The target was a putative pyridoxamine 5'-phosphate oxidase domain-containing protein from Acidimicrobiia.

Target sequence: MSIPVDPSQLETQLKQFGYSAFLLTVRDDETSHVAHMTFRFENDSIYCPISKSAARNIAKRSKVVVLWPPYETDGYSMIVDAECVTEGEELKVTPKSGVLHRPAAPETPNELDCGSDCAPLGA

Starting nanobody, numbered sequentially along the chain: QVQLQESGGGLVQAGGSLRLSCAASGNTSDTYVMGWYRQAPGKEREFVAGIILENTDYADSVKGRFTISRDNAKNTVYLQMNSLKPEDTAVYYCAATHILYGKTYWGQGTQVTVSS

Folding the sequences together gives this model.
């Protein structure tokens, strides 16, 4: 189940989800890089400390994802698609779109539908 | 923690409209996904529509016919149901789901019956 999050609503949701989240960037070999970062909010953007890996990745592929996991299994994740650039000693992350996402009911016996957002082992 | 009271169900002919209301015991606008679910006899309860702040989501089966909305001054969520079909016949439940913890509070349900 996914409900859109408008970028203008990000500050409201940050107050609930908190300011720690996972920054996902894309490596040169097209694999995902994931880092657990702490962000600050300013002027409809979020900022985290620069890292060598993230700075290298975004120089070529500036589209990133920021993921807030749920507090409990049945809670929502917040998933934000963003643009990321280096700005001084920080990464500036500008949200473009987002969703509140909750996994499909995993207890539902639907062998062909793992839920649109679950990740099977070995994927 | 959250008490929910539905109203507005009833009997309506196919092609007709109904508006359901769900009054909440407190402010739910940014902390809870407010939603409507329905359960037909012999079927599992299914998602119909959800809202948090100004953002909405709909089941494919009702998209374009049903509209969820909210009046924050009244702590009330509405489901406007247009172009009703016999297959919309169900008990409709209001639900409040905490966005972080996933705890869901349910109303008692209201019957909607669509006659052909």
């Amino acid at each position: 189940m996914s409900i859109p999050v408008d970028p203008s609503q990000l500050e409201t949701q940050l107050k609930q989800f908190g300011y720690s989240a996972f920054l996902l960037t894309v490596r040169d070999d097209e694999t995902s890089h994931v880092a657990h970062m702490t962000f600050r909010f300013e002027n409809d953007s979020i900022y985290c400390p620069i890292s060598k890996s993230a700075a290298r990745n975004i120089a070529k592929r500036s589209k990133v994802v920021v993921l807030w996991p749920p507090y409990e299994t049945d809670g929502y994740s917040m998933i934000v698609d963003a643009e990321c650039v280096t700005e001084g000693e920080e990464l500036k992350v500008t949200p473009k779109s987002g969703v509140l996402h909750r996994p499909a009911a995993p207890e539902t016996p639907n062998e062909l539908d793992c839920g649109s957002d679950c990740a099977p082992l070995g994927a | 923690q959250v008490q929910l009271q539905e109203s507005g169900g009833g009997l309506v002919q196919a092609g007709g409209s109904l508006r359901l209301s769900c009054a909440a015991s407190g402010n739910t606008s940014d902390t809870y996904v407010m939603g409507w679910y329905r359960q037909a006899p012999g079927k599992e309860r299914e998602f119909v529509a959800g809202i948090i702040l100004e953002n909405t989501d709909y089941a494919d089966s009702v998209k374009g016919r049903f509209t969820i909305s909210r009046d924050n001054a009244k702590n009330t969520v509405y489901l406007q149901m247009n172009s009703l079909k016999p297959e919309d016949t169900a008990v409709y439940y209001c639900a409040a789901t905490h966005i972080l913890y996933g705890k869901t509070y349910w109303g008692q349900g209201t019957q909607v019956t669509v006659s052909s």

All structures and binding outcomes here were predicted by computation, and none was measured.

The D30L+T97D+L100Y mutant's predicted affinity for the target fell sharply. In the parent sequence, Leu100 of CDR3 lay against target Gln16, Phe17 and Tyr71 and made backbone hydrogen bonds with Tyr71 and Glu72. The backbone of binder Asp30, in CDR1, bonded to target Gln16, while binder Thr97 only grazed Tyr76 and Arg102. Tyrosine may have been too bulky for the leucine's place, but the mutant gave no reliable complex to inspect.

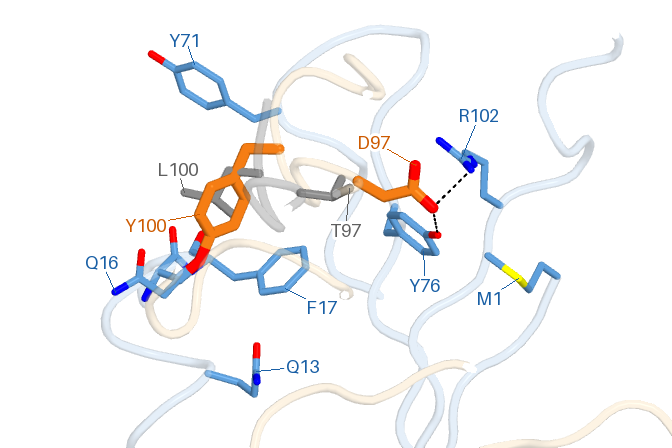
L100Y and T97D near target Gln16, Phe17, Tyr71, Tyr76 and Arg102, with old side chains in gray, new ones in orange and target residues in blue. The close-ups each come from a single predicted structure, whose polar contacts are dashed; the discussion ignores those that don't recur across predictions.

The D30Q+T56I+G102Y substitutions greatly reduced predicted affinity, again leaving the binding arrangement uncertain. Binder Thr56, in CDR2, had only skimmed target Ile3 and Pro4, and binder Gly102, in CDR3, had lain at the edge of Asp74, Gly75 and Arg102. A ring in place of glycine could have crowded that edge or restricted the loop, although the other substitutions could also have been responsible.

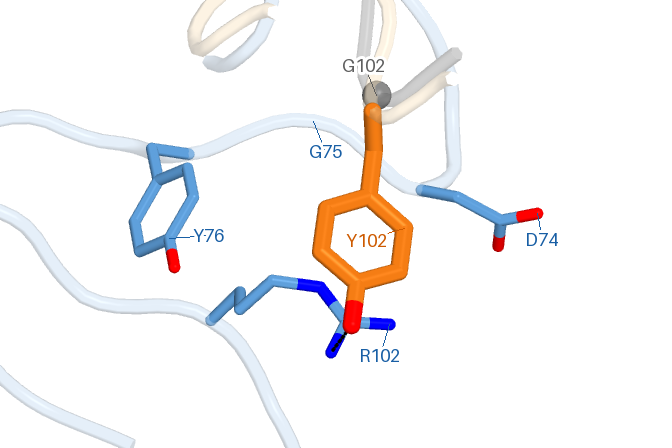
G102Y beside target Asp74, Gly75, Tyr76 and Arg102.

Predicted binding after D30S+T31V+T56R was worse than that of the parent sequence. Binder Asp30 and Thr31 had both hydrogen-bonded to target Gln16. Ser30 now hardly reached it, and Val31, shaped like threonine but lacking the hydroxyl, could only rest against it. Binder Arg56 found no lasting partner. Losing both bonds to the glutamine was a plausible cost.

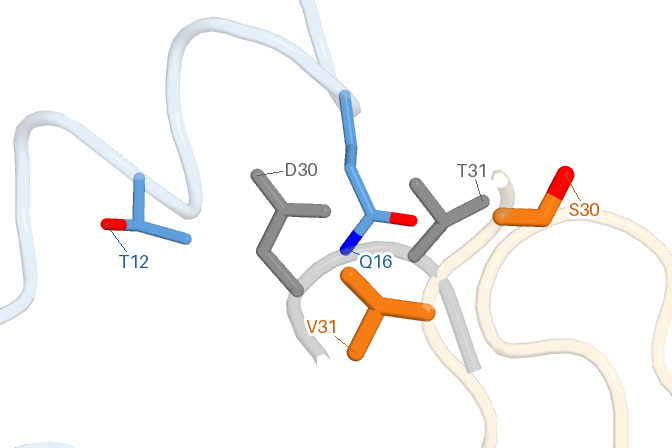
T31V and D30S near target Thr12 and Gln16.

In models of the complex, the S29F+N55R+L100G mutant bound far less favorably than the parent sequence and had no dependable placement. Binder Ser29 had made no steady contact, but Asn55 of CDR2 had packed against target Pro4 and bonded to its backbone and to Gln9. Arginine may have been too long there, and glycine at binder position 100 removed the side chain that had met target Gln16, Phe17 and Tyr71.

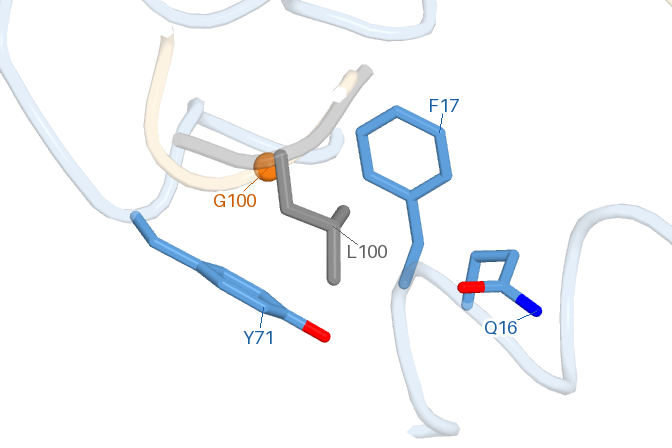
L100G opposite target Gln16, Phe17 and Tyr71.

The S29L+T31S+I52L mutant's predicted affinity was maintained. Binder Ser31 kept a hydroxyl and the bond to target Gln16, while Leu52 covered target Ile3 and Leu100 as its isomer had. Binder Leu29 stayed clear of the interface, and binder Leu53 added a contact with target Thr12. The chemistry at the contact points was essentially preserved.

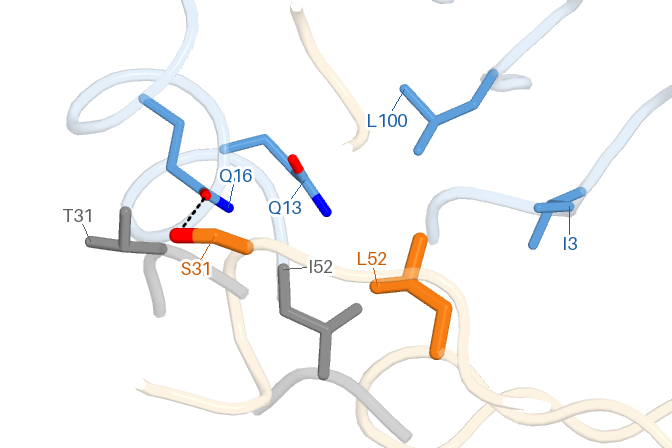
I52L and T31S with target Ile3, Gln13, Gln16 and Leu100.

The N55D+I99L+Y101F substitutions were neutral with respect to predicted affinity. Binder Asp55 stayed against target Pro4 and reached Val5, trading the asparagine's bonds for one to the Asp6 backbone. In CDR3, Leu99 kept the isoleucine's packing against target Gln16, Phe17 and Tyr76 and its backbone bond with Tyr76, and also reached target Leu100. Binder Phe101 met Tyr71 and Glu72 as tyrosine had, suggesting that the hydroxyl was dispensable.

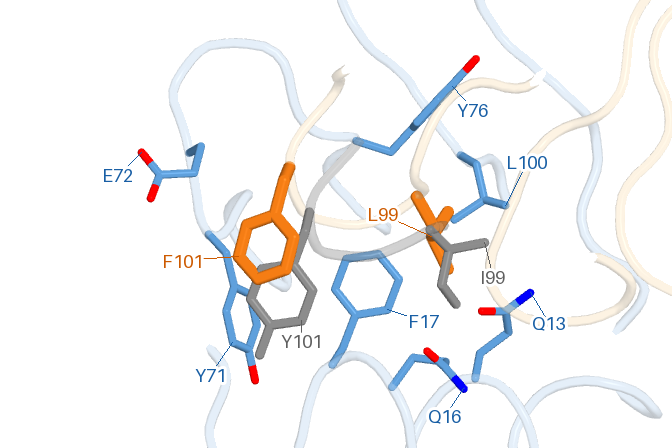
I99L and Y101F among target Gln16, Phe17, Tyr71, Glu72, Tyr76 and Leu100.

Predicted binding after L53S+Y101T was on par with that of the parent sequence. Binder Leu53 had leaned on target Gln9, which serine only brushed, and binder Thr101 kept target Glu72 but lost Tyr71. Three hydrogen bonds disappeared elsewhere, while new ones joined binder Asn55 to the target Asp6 backbone and binder Gly102 to target Arg102. These may have offset the losses.

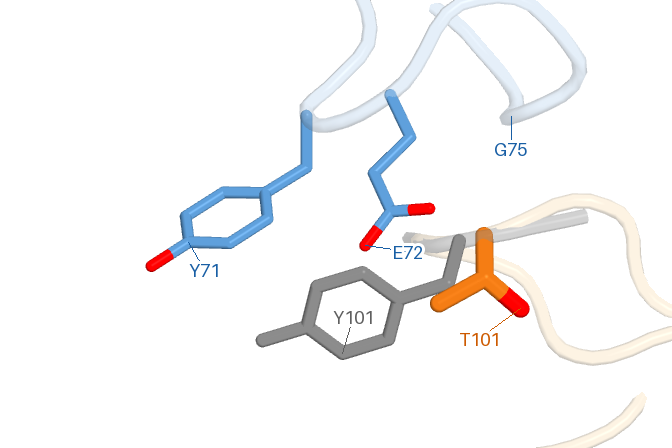
Y101T beside target Tyr71, Glu72 and Gly75.

The modelled D30S+T56I+Y101P mutant bound much less favorably than the parent sequence, with no trustworthy arrangement on the target. Proline restricts the backbone and lacks an amide hydrogen, so at binder position 101 it may have disturbed the neighboring backbone bonds to target Tyr71 and Glu72. However, binder positions 30 and 56 had also been changed together in two earlier mutants that fared poorly.

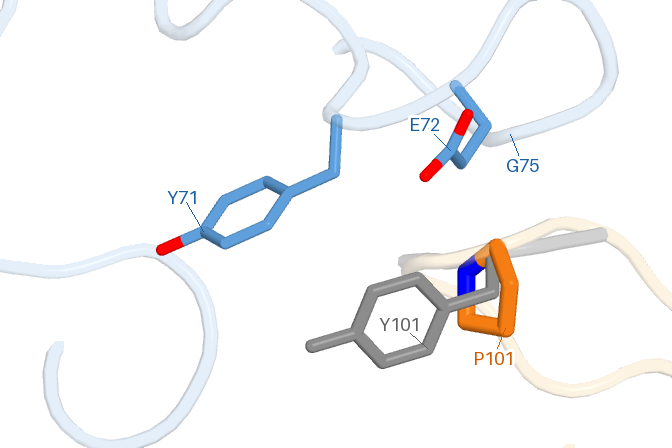
Y101P near target Tyr71, Glu72 and Gly75.

The T31W+Y101D+T104S mutant's predicted affinity held steady. Binder Trp31 replaced the hydrogen bond to target Gln16 with packing, and its broad ring may have compensated. Binder Asp101 lost target Tyr71 but stayed against Glu72 despite their like charges. At CDR3 position 104, serine merely grazed target Arg102, as threonine had.

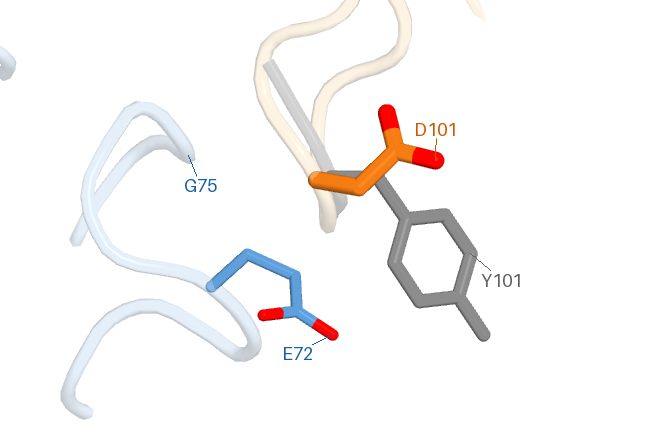
Y101D near target Glu72 and Gly75, with the old binder laid onto the new pose.

The I52M+N55I+I99Y substitutions lowered predicted affinity severely, and no convincing complex emerged. All three replaced binder residues with established contacts: Ile52 on target Ile3 and Leu100, Asn55 on Pro4 and Gln9, and Ile99 among Gln16, Phe17 and Tyr76. Isoleucine could not reproduce the asparagine's side-chain hydrogen bonding, and tyrosine may have overfilled a space that accepted leucine.

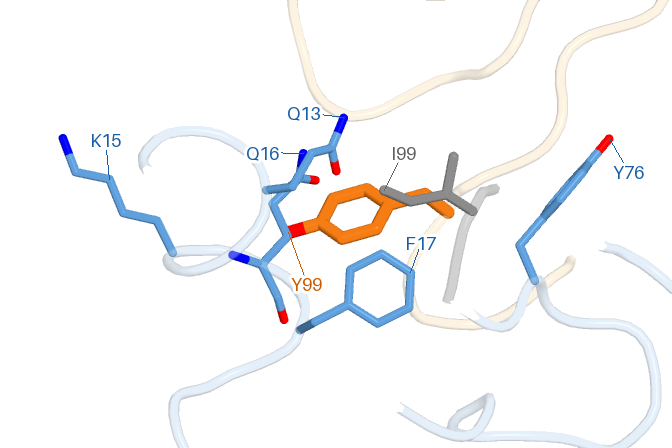
I99Y among target Gln13, Gln16, Phe17 and Tyr76, with the mutant laid onto the earlier design's pose.

Predicted binding after E54S+D57E was better than that of the parent sequence. In CDR2, Glu54 had scarcely touched target Gln9, whereas the shorter Ser54 hydrogen-bonded to it. Binder Glu57 packed against target Ile3 as aspartate had, and binder Ile99 lost its contact with Phe17. The new bond, or simply removing the long acidic side chain at 54, may have helped. This mutant became the parent sequence.

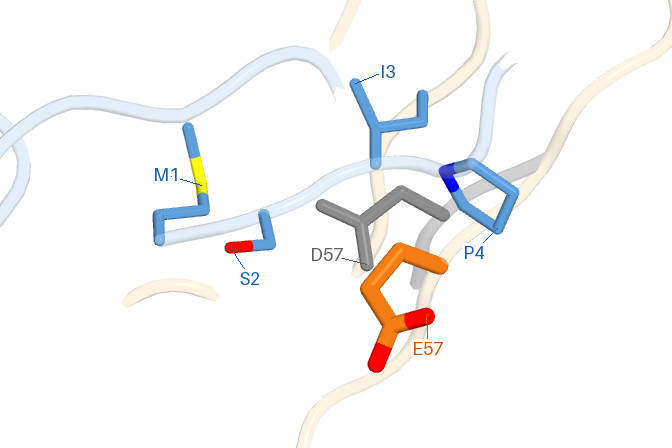
D57E alongside target Met1, Ser2, Ile3 and Pro4.

In the computed complex, the T31S+T97Y mutant bound less favorably than the new parent sequence. Binder Ser31 restored a bond to target Gln16 that had faded in that parent. Binder Tyr97 kept the threonine's packing against target Tyr76 and Arg102, and exchanged a bond with Arg102 for one with the Asp74 backbone. But the nanobody shifted, perhaps to accommodate the ring. Its Ile52 left target Leu100, its Ile99 left Gln16, and its Leu100 lost the backbone bond with Tyr71.

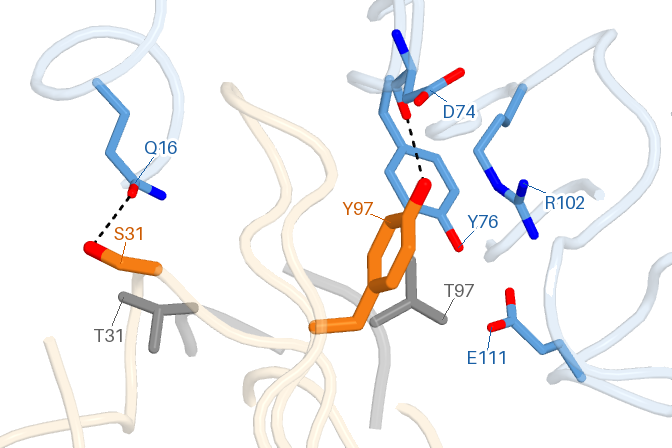
T97Y and T31S with target Gln16, Asp74, Tyr76 and Arg102.

The V33M+T56W+Y101S mutant's predicted affinity decreased. Val33 of CDR1 had bridged target Ile3 and Tyr76, but methionine touched only Ile3. Binder Trp56 gained nothing for its size, and Ser101 gave up the packing against target Tyr71 and Glu72. Binder Leu100 again lost its bond with Tyr71. A few contacts formed elsewhere, apparently too little to make up the difference.

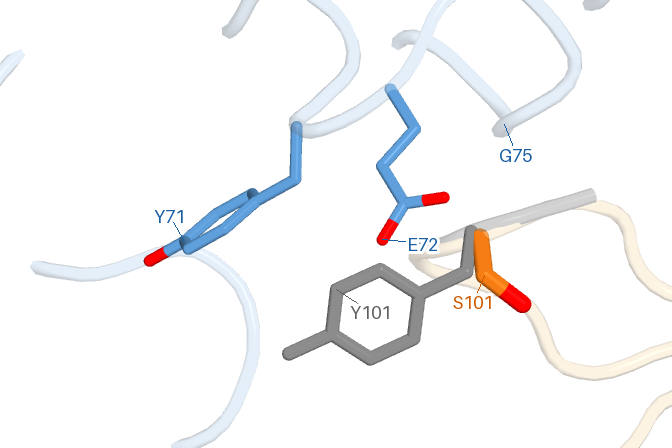
Y101S near target Tyr71, Glu72 and Gly75.

The N55H+T97Y+T104D substitutions reduced predicted affinity. Binder His55 still rested on target Pro4 but made neither of the asparagine's hydrogen bonds, and binder Asp104 had no steady contact. Binder Tyr97 bonded to both target Arg102 and the Asp74 backbone, yet the nanobody shifted again. Despite some new packing, framework Phe47 came off target Met1, binder Ile52 off target Leu100, and binder Ile99 off Gln16.

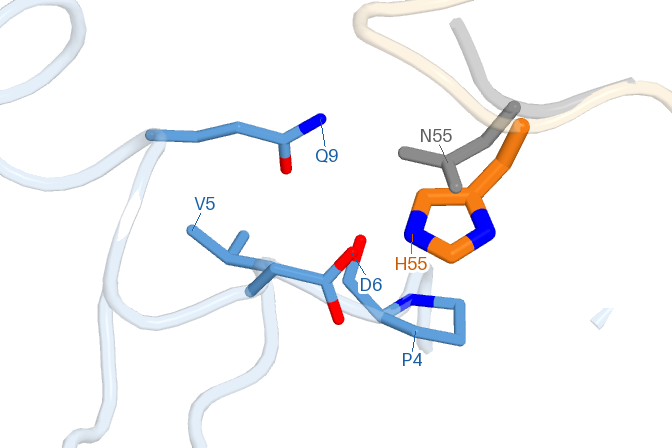
N55H near target Pro4, Val5, Asp6 and Gln9, with the old binder laid onto the new pose.

Predicted binding after S54K+N55W+I99W was far worse than that of the parent sequence, and the mutant could not be placed reliably. Long or bulky side chains replaced binder Ser54 and Asn55, both bonded to target Gln9, and binder Ile99, which lay against Gln16 and Tyr76. Crowding at either site was a reasonable inference, consistent with earlier mutants carrying large residues at 55 or 99.

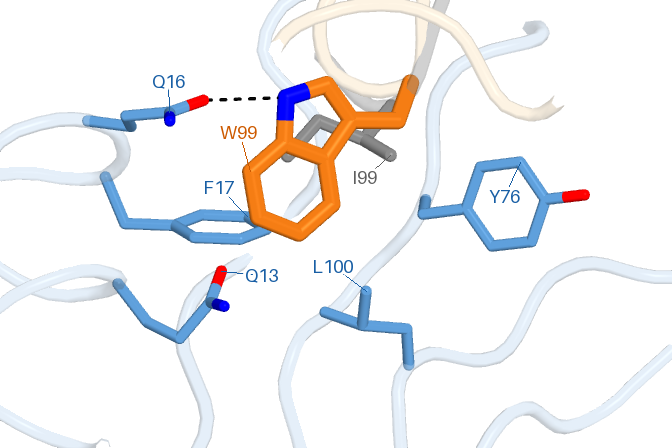
I99W among target Gln13, Gln16, Phe17, Tyr76 and Leu100.

In the models, the T31S+S54G+I99L mutant bound more favorably than the parent sequence. Binder Ser31 bonded to target Gln16, which threonine had only grazed. Binder Leu99 left Gln16 but packed against the hydrophobic target Phe17, Tyr76 and Leu100, keeping its backbone bond. Binder Gly54 lost the bond to Gln9, but the neighboring Leu53 made one through its backbone and packed against Thr12 instead. All three substitutions were carried forward.

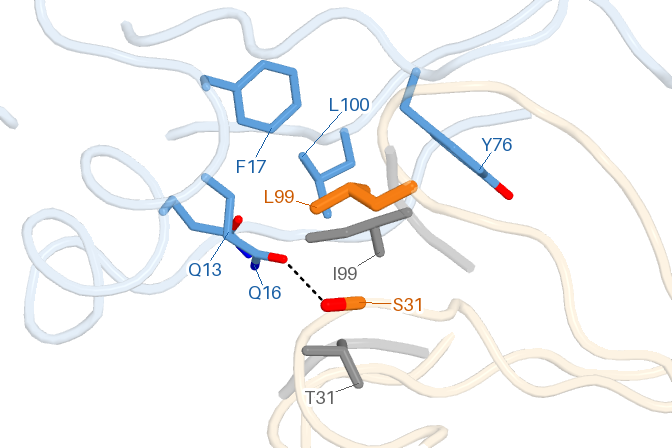
I99L and T31S with target Gln13, Gln16, Phe17, Tyr76 and Leu100.

The E57D+L99I mutant's predicted affinity was essentially unchanged. Binder Asp57 kept target Ile3 and added packing and a hydrogen bond at Ser2, while binder Ile99 traded target Leu100 for Gln16. Since both were reversions to starting residues, the earlier gains probably owed more to positions 31 and 54. The parent sequence kept Glu57 and Leu99.

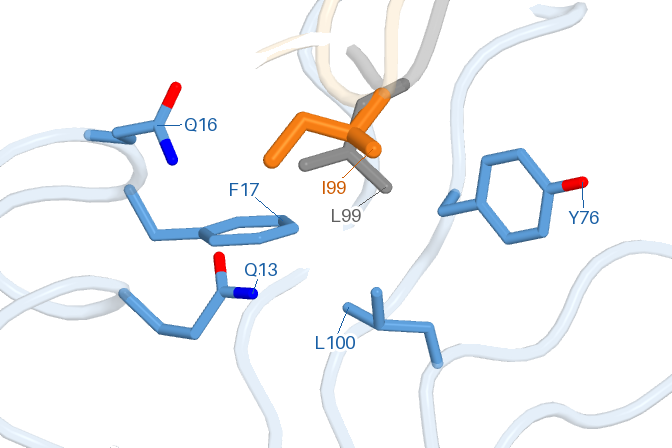
L99I among target Gln13, Gln16, Phe17, Tyr76 and Leu100.

The G54S+N55G+T97Y substitutions enhanced predicted affinity. Binder Ser54 bonded to target Gln9 through both backbone and side chain, while Gly55 surrendered the asparagine's bonds and only skimmed Ile3 and Pro4. Where threonine had barely reached the target, binder Tyr97 packed against Asp74, Tyr76 and Arg102 and bonded to the Asp74 backbone. Binder Glu57 gained target Met1 and Ser2, although binder Asp30 lost its bond to Gln16 and Ile52 left target Leu100. Tyr97 had appeared in two poorer mutants, so its value seemed to depend on context. Perhaps Gly55 or Leu99, absent from both, let the nanobody accommodate it.

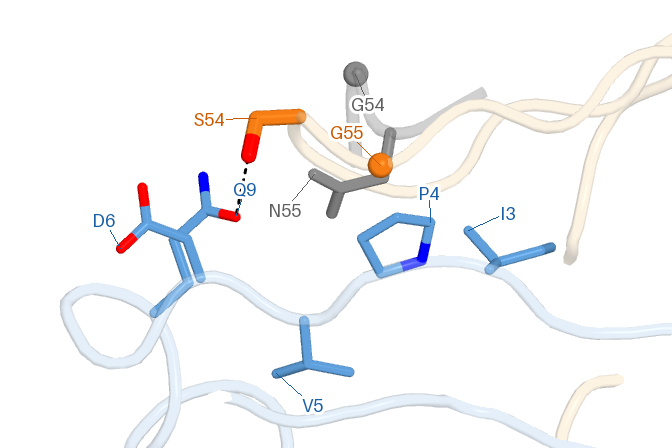
N55G and G54S near target Ile3, Pro4, Val5, Asp6 and Gln9.

That mutant was the best overall. It carried T31S+E54S+N55G+D57E+T97Y+I99L, had a confidently modelled interface, and was predicted to bind far better than the starting nanobody.

Final sequence: QVQLQESGGGLVQAGGSLRLSCAASGNTSDSYVMGWYRQAPGKEREFVAGIILSGTEYADSVKGRFTISRDNAKNTVYLQMNSLKPEDTAVYYCAAYHLLYGKTYWGQGTQVTVSS

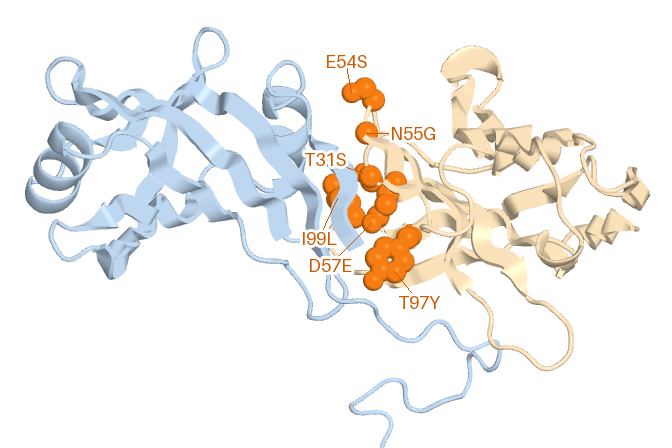
The final complex, with the target in pale blue, the binder in pale orange and the side chains that differ from the start as orange spheres.

For this target, the predictions favored an aliphatic core in CDR3: leucine or isoleucine at 99 and leucine at 100, set against target Gln16, Phe17, Tyr71 and Tyr76, with backbone bonds to Tyr76 and Glu72. In the right setting, binder Tyr97 extended this patch to target Asp74 and Arg102, beside framework Tyr37, which met Arg102 and Glu107. Binder position 101 tolerated aromatic rings, threonine and aspartate.

Around that core, the models favored serine at binder position 31 for target Gln16, serine or glycine at 54 near Gln9, and a small residue at 55. Binder Leu53 lay against target Gln9, Thr12 and Gln13. The target's N-terminal strand was held by hydrophobic binder Val33, Phe47 and Ile52, together with an acidic residue at 57.

The predictions disfavored mutants with aromatic residues at binder position 99, large side chains at 55, proline at 101, tyrosine at 102, or replacements of Asp30, Thr56 or Leu100. Each of those changes was only ever tried alongside others, so they remained cautions rather than established causes.